# Design review: a minibinder against a Demosthenesvirus tail assembly chaperone

The binder covers a helical surface on a tail assembly chaperone from Demosthenesvirus, where exposed hydrophobic side chains lie among lysines, arginines and acidic residues. It is an 86-residue minibinder that meets this surface with its second and third helices. All structures and binding effects here come from computation, not measurement.

Target sequence: MPAKDPSRDGLLAKYFVSRIDGKPMGWCFVLEESDPATPSALHAYATAVKDTHPELARDLFIASMKLRTKNVEQAKETSDNDNRV

Starting binder: SIKKKLKKLKKKLKKNAGSPDNLIKALKKVTDIMDELFYEAIKSGNGDDIKALYDFLDFESSSQDALRDYIENGNEDEFLSILASQ

Here is the predicted structure of the unmutated complex.
């Protein structure tokens, strides 16, 4: 199967992903901490599943908040460095 | 109670609104306490407590987004409006 072309395609093959239980896997998408959209994506997904999977929703809400705080902390560090003479 | 504890957490965030560094420290503590409260509310199955936690999460996420915007772009009025609401 040909590799994805980064000059054309938005979805790039960056990961080898498999299930721990060895079962066949459908389509998946990997969200990383380095992606500034990850907190919002986790929050939205947690909201979608909160009534059917409350424990998963809790874990994702908390992960989203921790990542938001890391991003705010990084923004503050960047701002402080830019203001130094 | 969970609702009483959430009120205290909200006051803690509002108390630190004048200092981004202090608010960041408070947010870290609030998130850890939220994790514990979430576990207890889910375990008890109390729908009113769970709803209060969801409402607090919306407040906390909005506060963090507004704080980042304040730090990056200087939008202080929006940030203070979110934290000053009663």
């Amino acid at each position: 199967m040909p590799a994805k072309d980064p000059s054309r395609d938005g979805l790039l093959a960056k990961y080898f992903v498999s299930r721990i239980d060895g079962k066949p896997m459908g389509w998946c998408f990997v969200l990383e901490e380095s992606d500034p959209a990850t907190p919002s994506a986790l929050h939205a997904y947690a909201t979608a599943v909160k009534d059917t999977h409350p424990e998963l929703a809790r874990d994702l809400f908390i992960a989203s908040m921790k990542l938001r705080t890391k991003n705010v902390e990084q923004a503050k560090e960047t701002s402080d460095n830019d203001n130094r003479v | 109670s969970i609702k009483k504890k959430l009120k205290k957490l909200k006051k803690k965030l509002k108390k630190n609104a004048g200092s981004p560094d202090n608010l960041i420290k408070a947010l870290k503590k609030v998130t850890d306490i939220m994790d514990e409260l979430f576990y207890e509310a889910i375990k008890s199955g109390n729908g009113d407590d769970i709803k209060a936690l969801y409402d607090f999460l919306d407040f906390e996420s909005s506060s963090q987004d507004a704080l980042r915007d304040y730090i990056e772009n200087g939008n202080e009025d929006e940030f203070l409006s979110i934290l000053a609401s009663q």

Each candidate is compared with the template, the best design up to that point. Swaps are always in the binder.

## 1. Y39->I + Y54->W

Binder Y39 rests on target R58, and binder Y54 on target K50 and F61. The pair is predicted to be strongly unfavorable for binding. No reliable pose emerges. Isoleucine may lack the reach to cover the arginine, or tryptophan may be too bulky for its site.

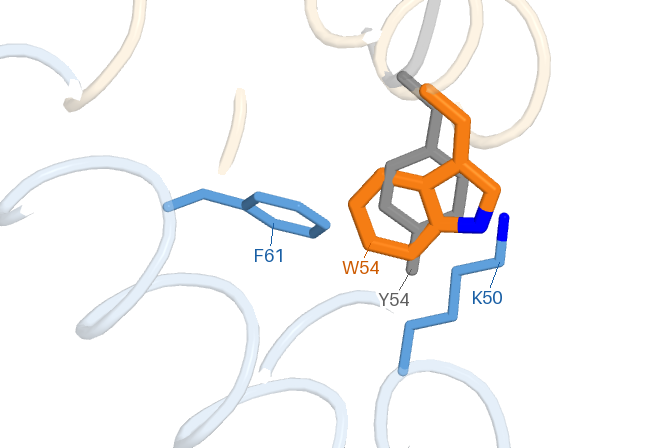
Y54->W beside target K50 and F61, with the old side chain gray, the new one orange and target residues blue. Dashes in these pictures mark polar contacts in a single prediction; some don't hold up in repeat predictions, and the text doesn't count them.

## 2. D35->S + F38->R

Binder D35 forms a salt bridge and a backbone hydrogen bond with target R58 and touches I62. Binder F38 lies against target R58 and F61. On the prediction, I'd call this pair a heavy loser for binding. The binder finds no dependable placement, plausibly because it gives up an acid and adds a positive charge beside the target's arginine.

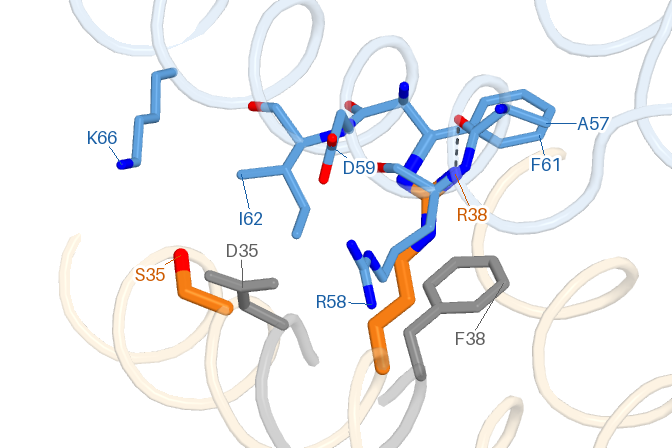
F38->R and D35->S with target A57, R58, D59, F61, I62 and K66.

## 3. K28->L + E60->D

Binder K28 touches target T69 and pairs with E73, while binder E60 leans on target M65. If these swaps are made, binding is predicted to be far poorer. The model cannot settle on a complex. Leucine cannot form the salt bridge and aspartate offers methionine less carbon surface, so either could be responsible.

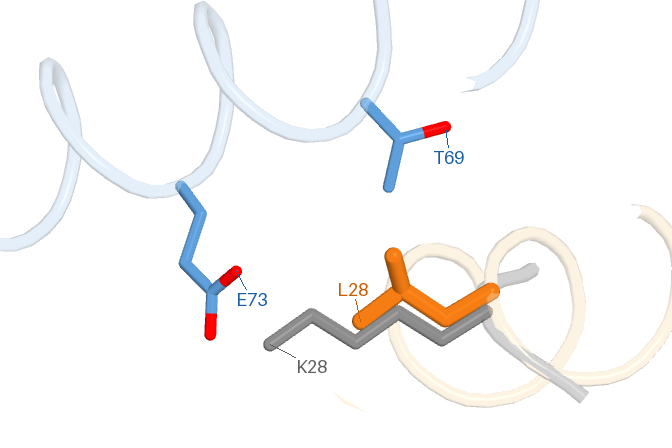
K28->L near target T69 and E73.

## 4. F38->M + Q64->L

Binder F38 contacts target R58 and F61. Binder Q64 lies along target R68 and T69, hydrogen bonding to T69 and to the backbone of M65 and T69. With both swaps included, the binder is expected to outbind the template.

M38 keeps the same partners, L64 keeps the packing without the hydrogen bonds, and binder K28 adds packing against target E73. Flexible methionine may fit more easily, and leucine may bury surface without the cost of stripping water from an amide. Neither swap is isolated, and both enter the template.

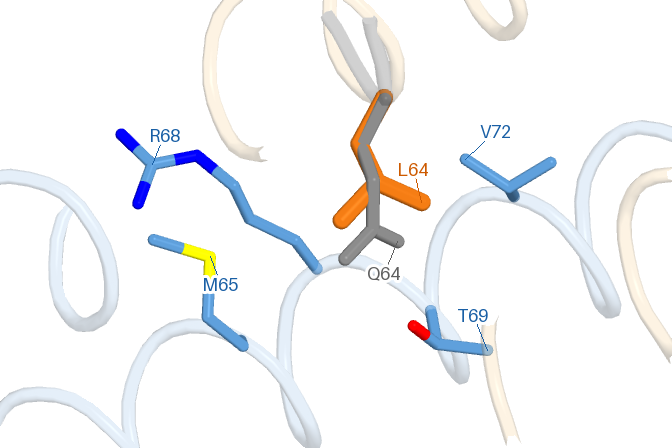
Q64->L with target M65, R68, T69 and V72.

## 5. E60->Q + S61->T

Binder E60 touches target M65, and binder S61 touches target M65 and R68. The pair is computed to be neutral for binding, so the template stays. Q60 retains M65, T61 keeps only R68, and the hydrogen bond from binder D58 to target H43 disappears. Position 60 apparently can do without its negative charge.

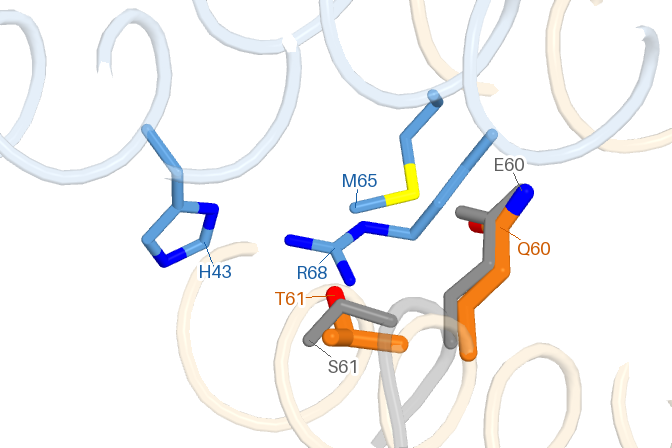
S61->T and E60->Q near target H43, M65 and R68.

## 6. E60->R + L64->I

Binder E60 sits on target M65, and binder L64 on target R68 and T69. I'd call this a predicted loser by a wide margin. No trustworthy pose results. Arginine adds positive charge facing an already basic surface, and isoleucine's branch near the backbone may fit poorly between helices.

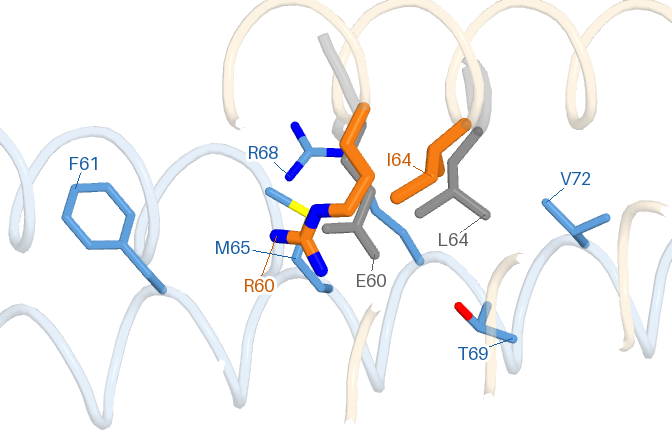
L64->I and E60->R, overlaid on the template's pose, with target F61, M65, R68, T69 and V72.

## 7. D35->G + R68->L

Binder D35 engages target R58 and I62, whereas binder R68 only grazes target N71, V72 and A75. With these swaps, modelled binding is likely to be poorer. L68 gains packing on target V72. G35 keeps the backbone hydrogen bond but loses the salt bridge and the I62 contact, and binder D58 releases target H43. The missing aspartate is the likelier cause, especially as glycine also tends to loosen helices.

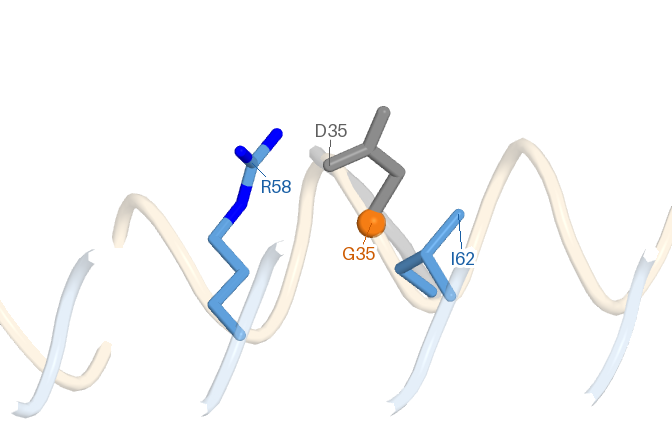
D35->G beside target R58 and I62.

## 8. I24->V + D35->Y

Binder I24 spans target V72, E73 and K76, and binder D35 pairs with target R58. As long as both swaps are present, the binder is predicted to underperform the template. Y35 touches target R58 and I62 without the polar bonds, and V24 falls short of K76. Binder P20 also loses target K76, and binder M38 loses target F61. Added bulk seems a poor substitute for the salt bridge, though valine may share the blame.

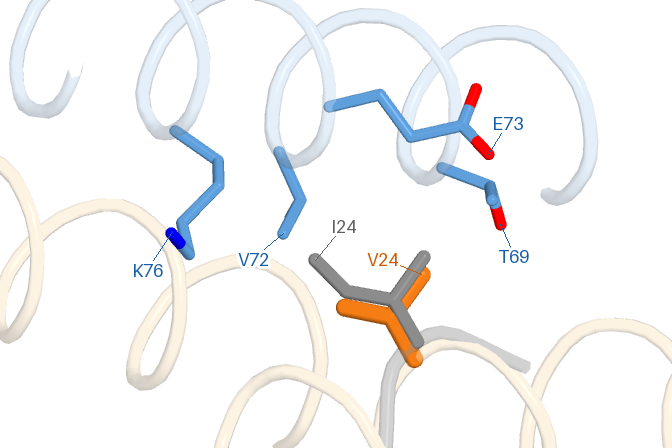
I24->V with target T69, V72, E73 and K76.

## 9. I24->V + E72->F

Binder I24 reaches target V72, E73 and K76, and binder E72 touches target A75. The combination is modelled as unfavorable for binding. V24 holds only target E73, F72 finds no lasting partner, and binder P20 again leaves target K76. The repeated pattern suggests that isoleucine's extra carbon helps seat this end of the helix.

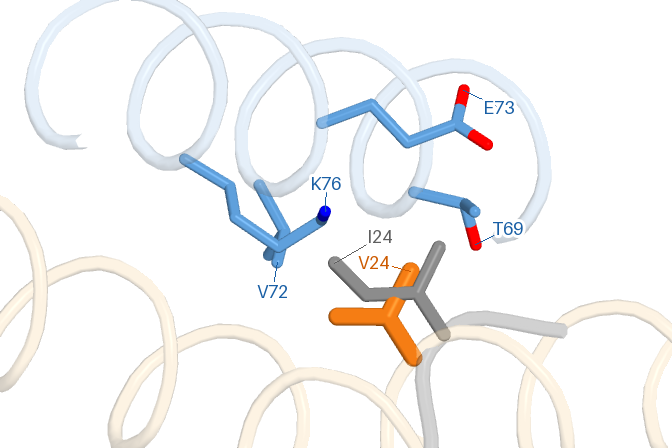
I24->V near target T69, V72, E73 and K76.

## 10. D58->F + R68->W

Binder D58 hydrogen bonds to target H43, and binder R68 skims target N71, V72 and A75. I'd call the pair a major loser in predicted binding.

The pose shifts. W68 spreads across target M65, R68, T69 and V72, while F58 merely brushes target F61. Binder D32 gains a salt bridge to target K66, but binder P20, I24 and Y54 lose target K76, E73 and F61 respectively. The large rings probably pull the binder out of register, at a cost the new contacts cannot repay.

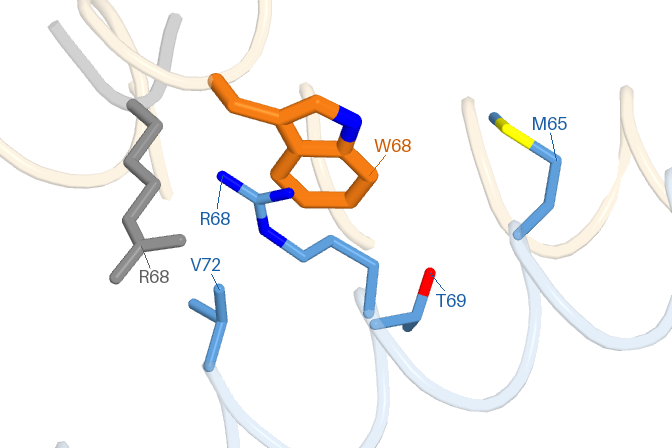
R68->W with target M65, R68, T69 and V72, the template overlaid on the candidate's pose.

## 11. D35->E + E60->K

Binder D35 bonds to target R58, and binder E60 rests on target M65. If both are swapped, binding is expected to be much poorer. E35 abandons target R58 to pair with K66, K60 stays on target M65, and binder L64 loses target T69 amid other rearrangements. The acid's length may matter as much as its charge, though a positive residue at 60 is again a suspect.

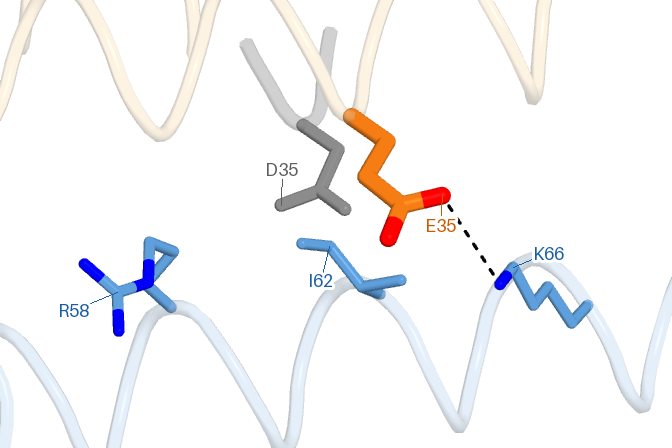
D35->E with target R58, I62 and K66.

## 12. L57->A + S63->V

Binder L57 lies against target F61 and M65, while binder S63 has no regular target partner. With this pair included, the binder is predicted to bind better than the template.

A57 keeps both contacts, and V63 remains off the interface. Binder I42, L64 and D65 gain packing on target E55, M65 and R68 respectively, though binder S61 loses target M65. Alanine may let the helix settle closer, or valine may help the binder's own fold. Both are carried into the template.

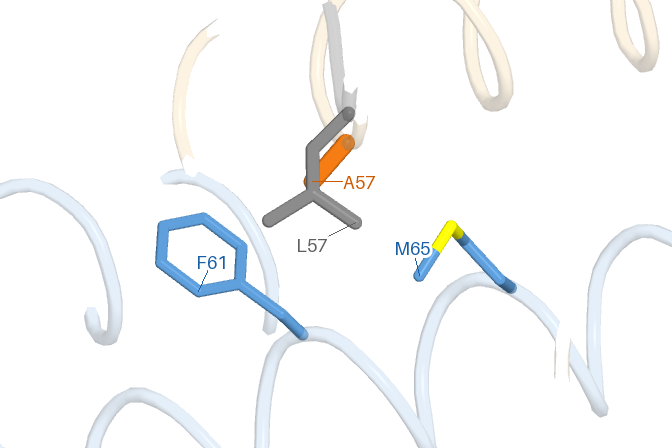
L57->A beside target F61 and M65.

## 13. S61->A + R68->L

Binder S61 touches target R68, and binder R68 sits loosely by target N71, V72 and A75. These swaps are predicted to be neutral for binding. A61 keeps its contact and L68 meets target V72, to no evident benefit. That tolerance points further toward D35->G as the problem in candidate 7.

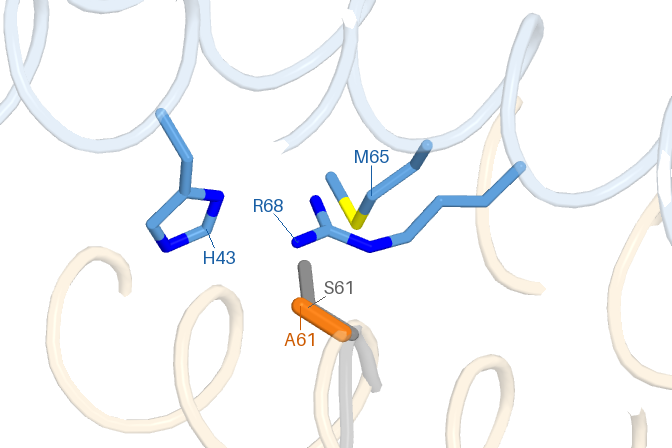
S61->A near target H43, M65 and R68.

## 14. P20->I + E72->K

Binder P20 contacts target K76, and binder E72 contacts target A75. I'd call the pair neutral for modelled binding. I20 retains its partner, while K72 scarcely reaches its own. Binder R68 picks up target N71, and binder D21 is no longer close to the like-charged target D80. These edge positions seem to accept varied chemistry.

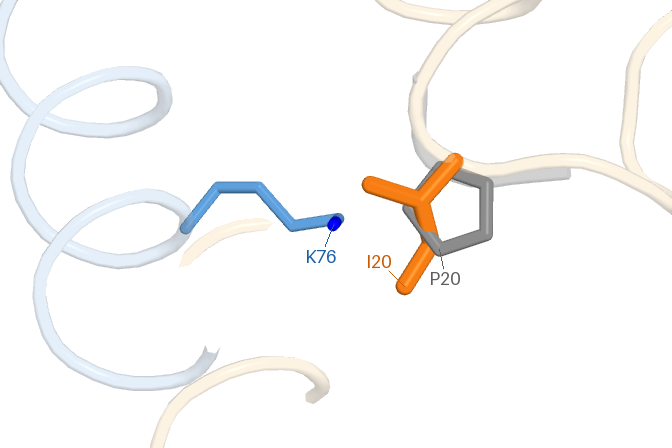
P20->I beside target K76.

## 15. S61->A + E72->K

Binder S61 meets target R68, and binder E72 meets target A75. If these swaps are made, predicted binding is comparable. Both contacts survive, binder R68 gains target N71, and binder A57 loses target M65. Neither the serine hydroxyl nor the glutamate charge appears essential.

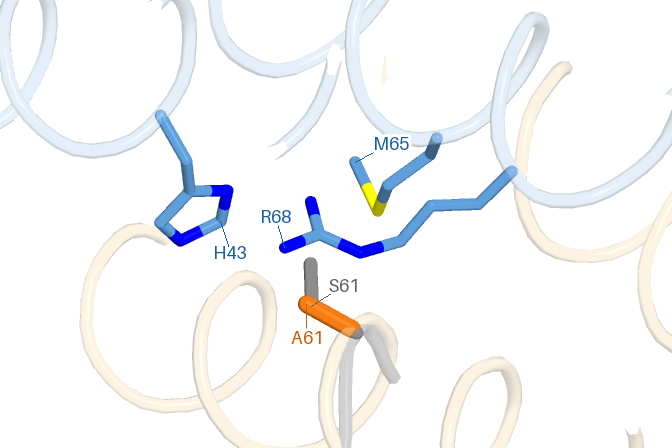
S61->A with target H43, M65 and R68.

## 16. P20->I + T31->I

Binder P20 rests on target K76, and binder T31 on target I62 and K66. With both included, the binder is expected to track the template closely. I20 keeps its contact, and I31 extends to target M65. Binder M34 and L64 gain target M65 and V72 respectively, but binder M38 loses target F61, so the gains may simply be offset.

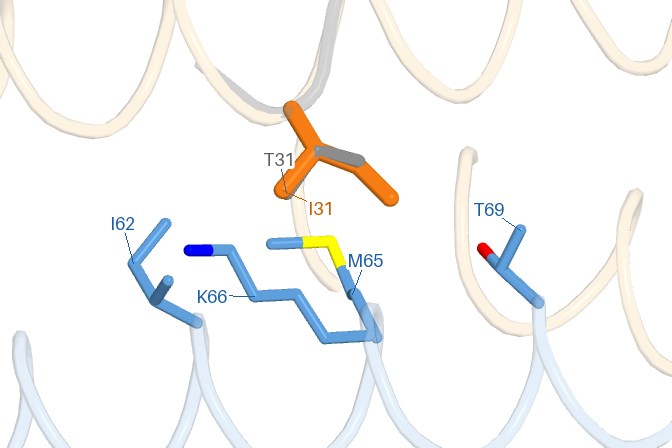
T31->I with target I62, M65, K66 and T69.

## 17. P20->I + I71->V

Binder P20 touches target K76, and binder I71 covers target A75 and K76. The pair is neutral for computed binding. Both new side chains keep those partners, although binder I24 loses target K76. A smaller hydrophobic residue seems sufficient at 71.

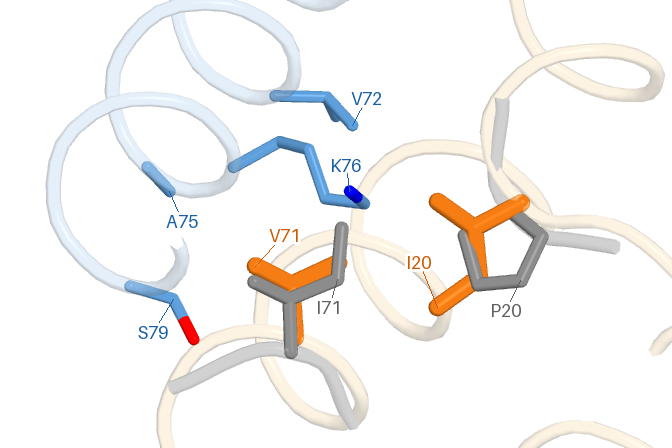
I71->V and P20->I near target V72, A75, K76 and S79.

## 18. D32->R + I71->D

Binder D32 lightly brushes target K66, and binder I71 lies on target A75 and K76. I'd call this pair a predicted loser for binding. R32 makes no persistent contact and D71 hardly reaches its partners. Binder P20, T31 and E72 lose target K76, K66 and A75 respectively. Position 71 probably needs nonpolar surface despite the nearby lysine, though R32 may also repel target K66.

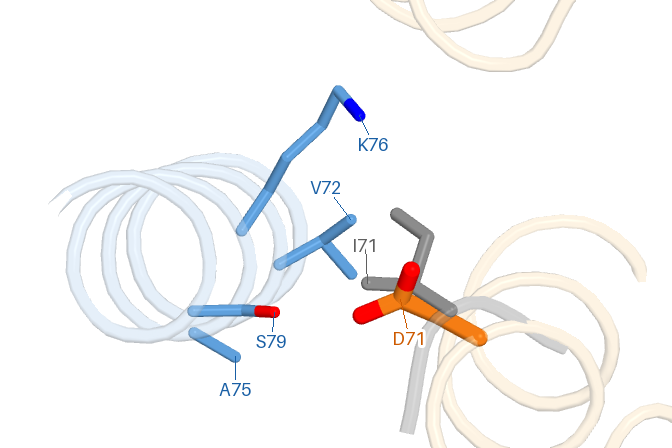
D71, from the swap I71->D, with target V72, A75, K76 and S79.

## 19. M34->H + G47->E

Binder M34 just grazes target I62, and binder G47 has no stable target contact. With these swaps, binding is expected to be comparable. H34 brushes target M65 and E47 stays clear. Binder Y54 gains a hydrogen bond to the backbone of target P54, while binder T31, M38 and A57 shed some packing. These changes may cancel out.

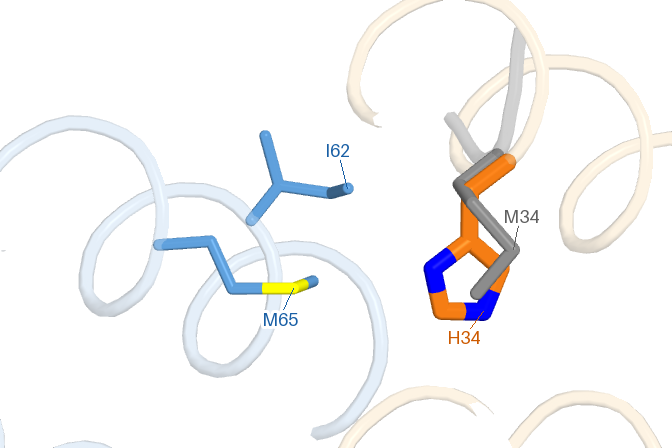
M34->H near target I62 and M65.

## What this target wants

The best design is candidate 12, carrying F38->M + Q64->L + L57->A + S63->V. It is predicted to bind far better than the start, with a confidently modelled interface.

Final binder: SIKKKLKKLKKKLKKNAGSPDNLIKALKKVTDIMDELMYEAIKSGNGDDIKALYDFADFESSVLDALRDYIENGNEDEFLSILASQ

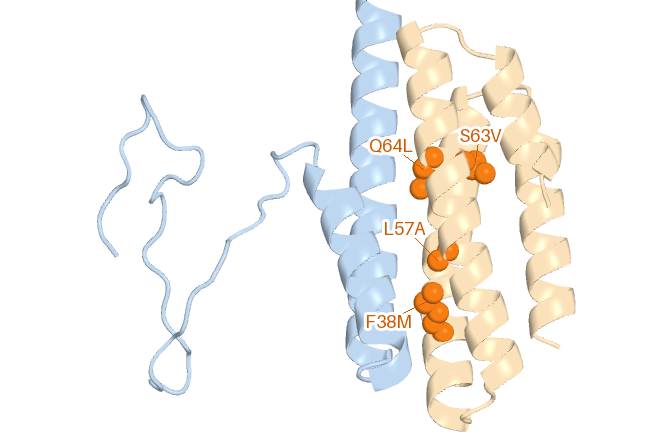
The final complex, with the target pale blue, the binder pale orange and side chains that differ from the start as orange spheres.

Since every swap came paired, single-position preferences are inferences. The predictions favor modestly sized nonpolar side chains over target F61, I62 and M65: binder M38, A57 and L64. Toward target V72, A75 and K76, they favor binder I24 and either isoleucine or valine at 71.

They also favor keeping binder D35 against target R58, as every candidate replacing it fares worse, even with glutamate. Binder Y39, Y54 and the salt bridge from K28 to target E73 are worth retaining on thinner evidence. Binder position 60 accepts glutamate or glutamine, and positions 20, 31, 34, 47, 61 and 72 allow some latitude.

The predictions disfavor candidates with valine at binder position 24, arginine at 38, isoleucine at 64, aspartate at 71, aspartate or a positive charge at 60, or large rings at both 58 and 68. Overall, they favor a close fit that preserves the existing salt bridges over added bulk.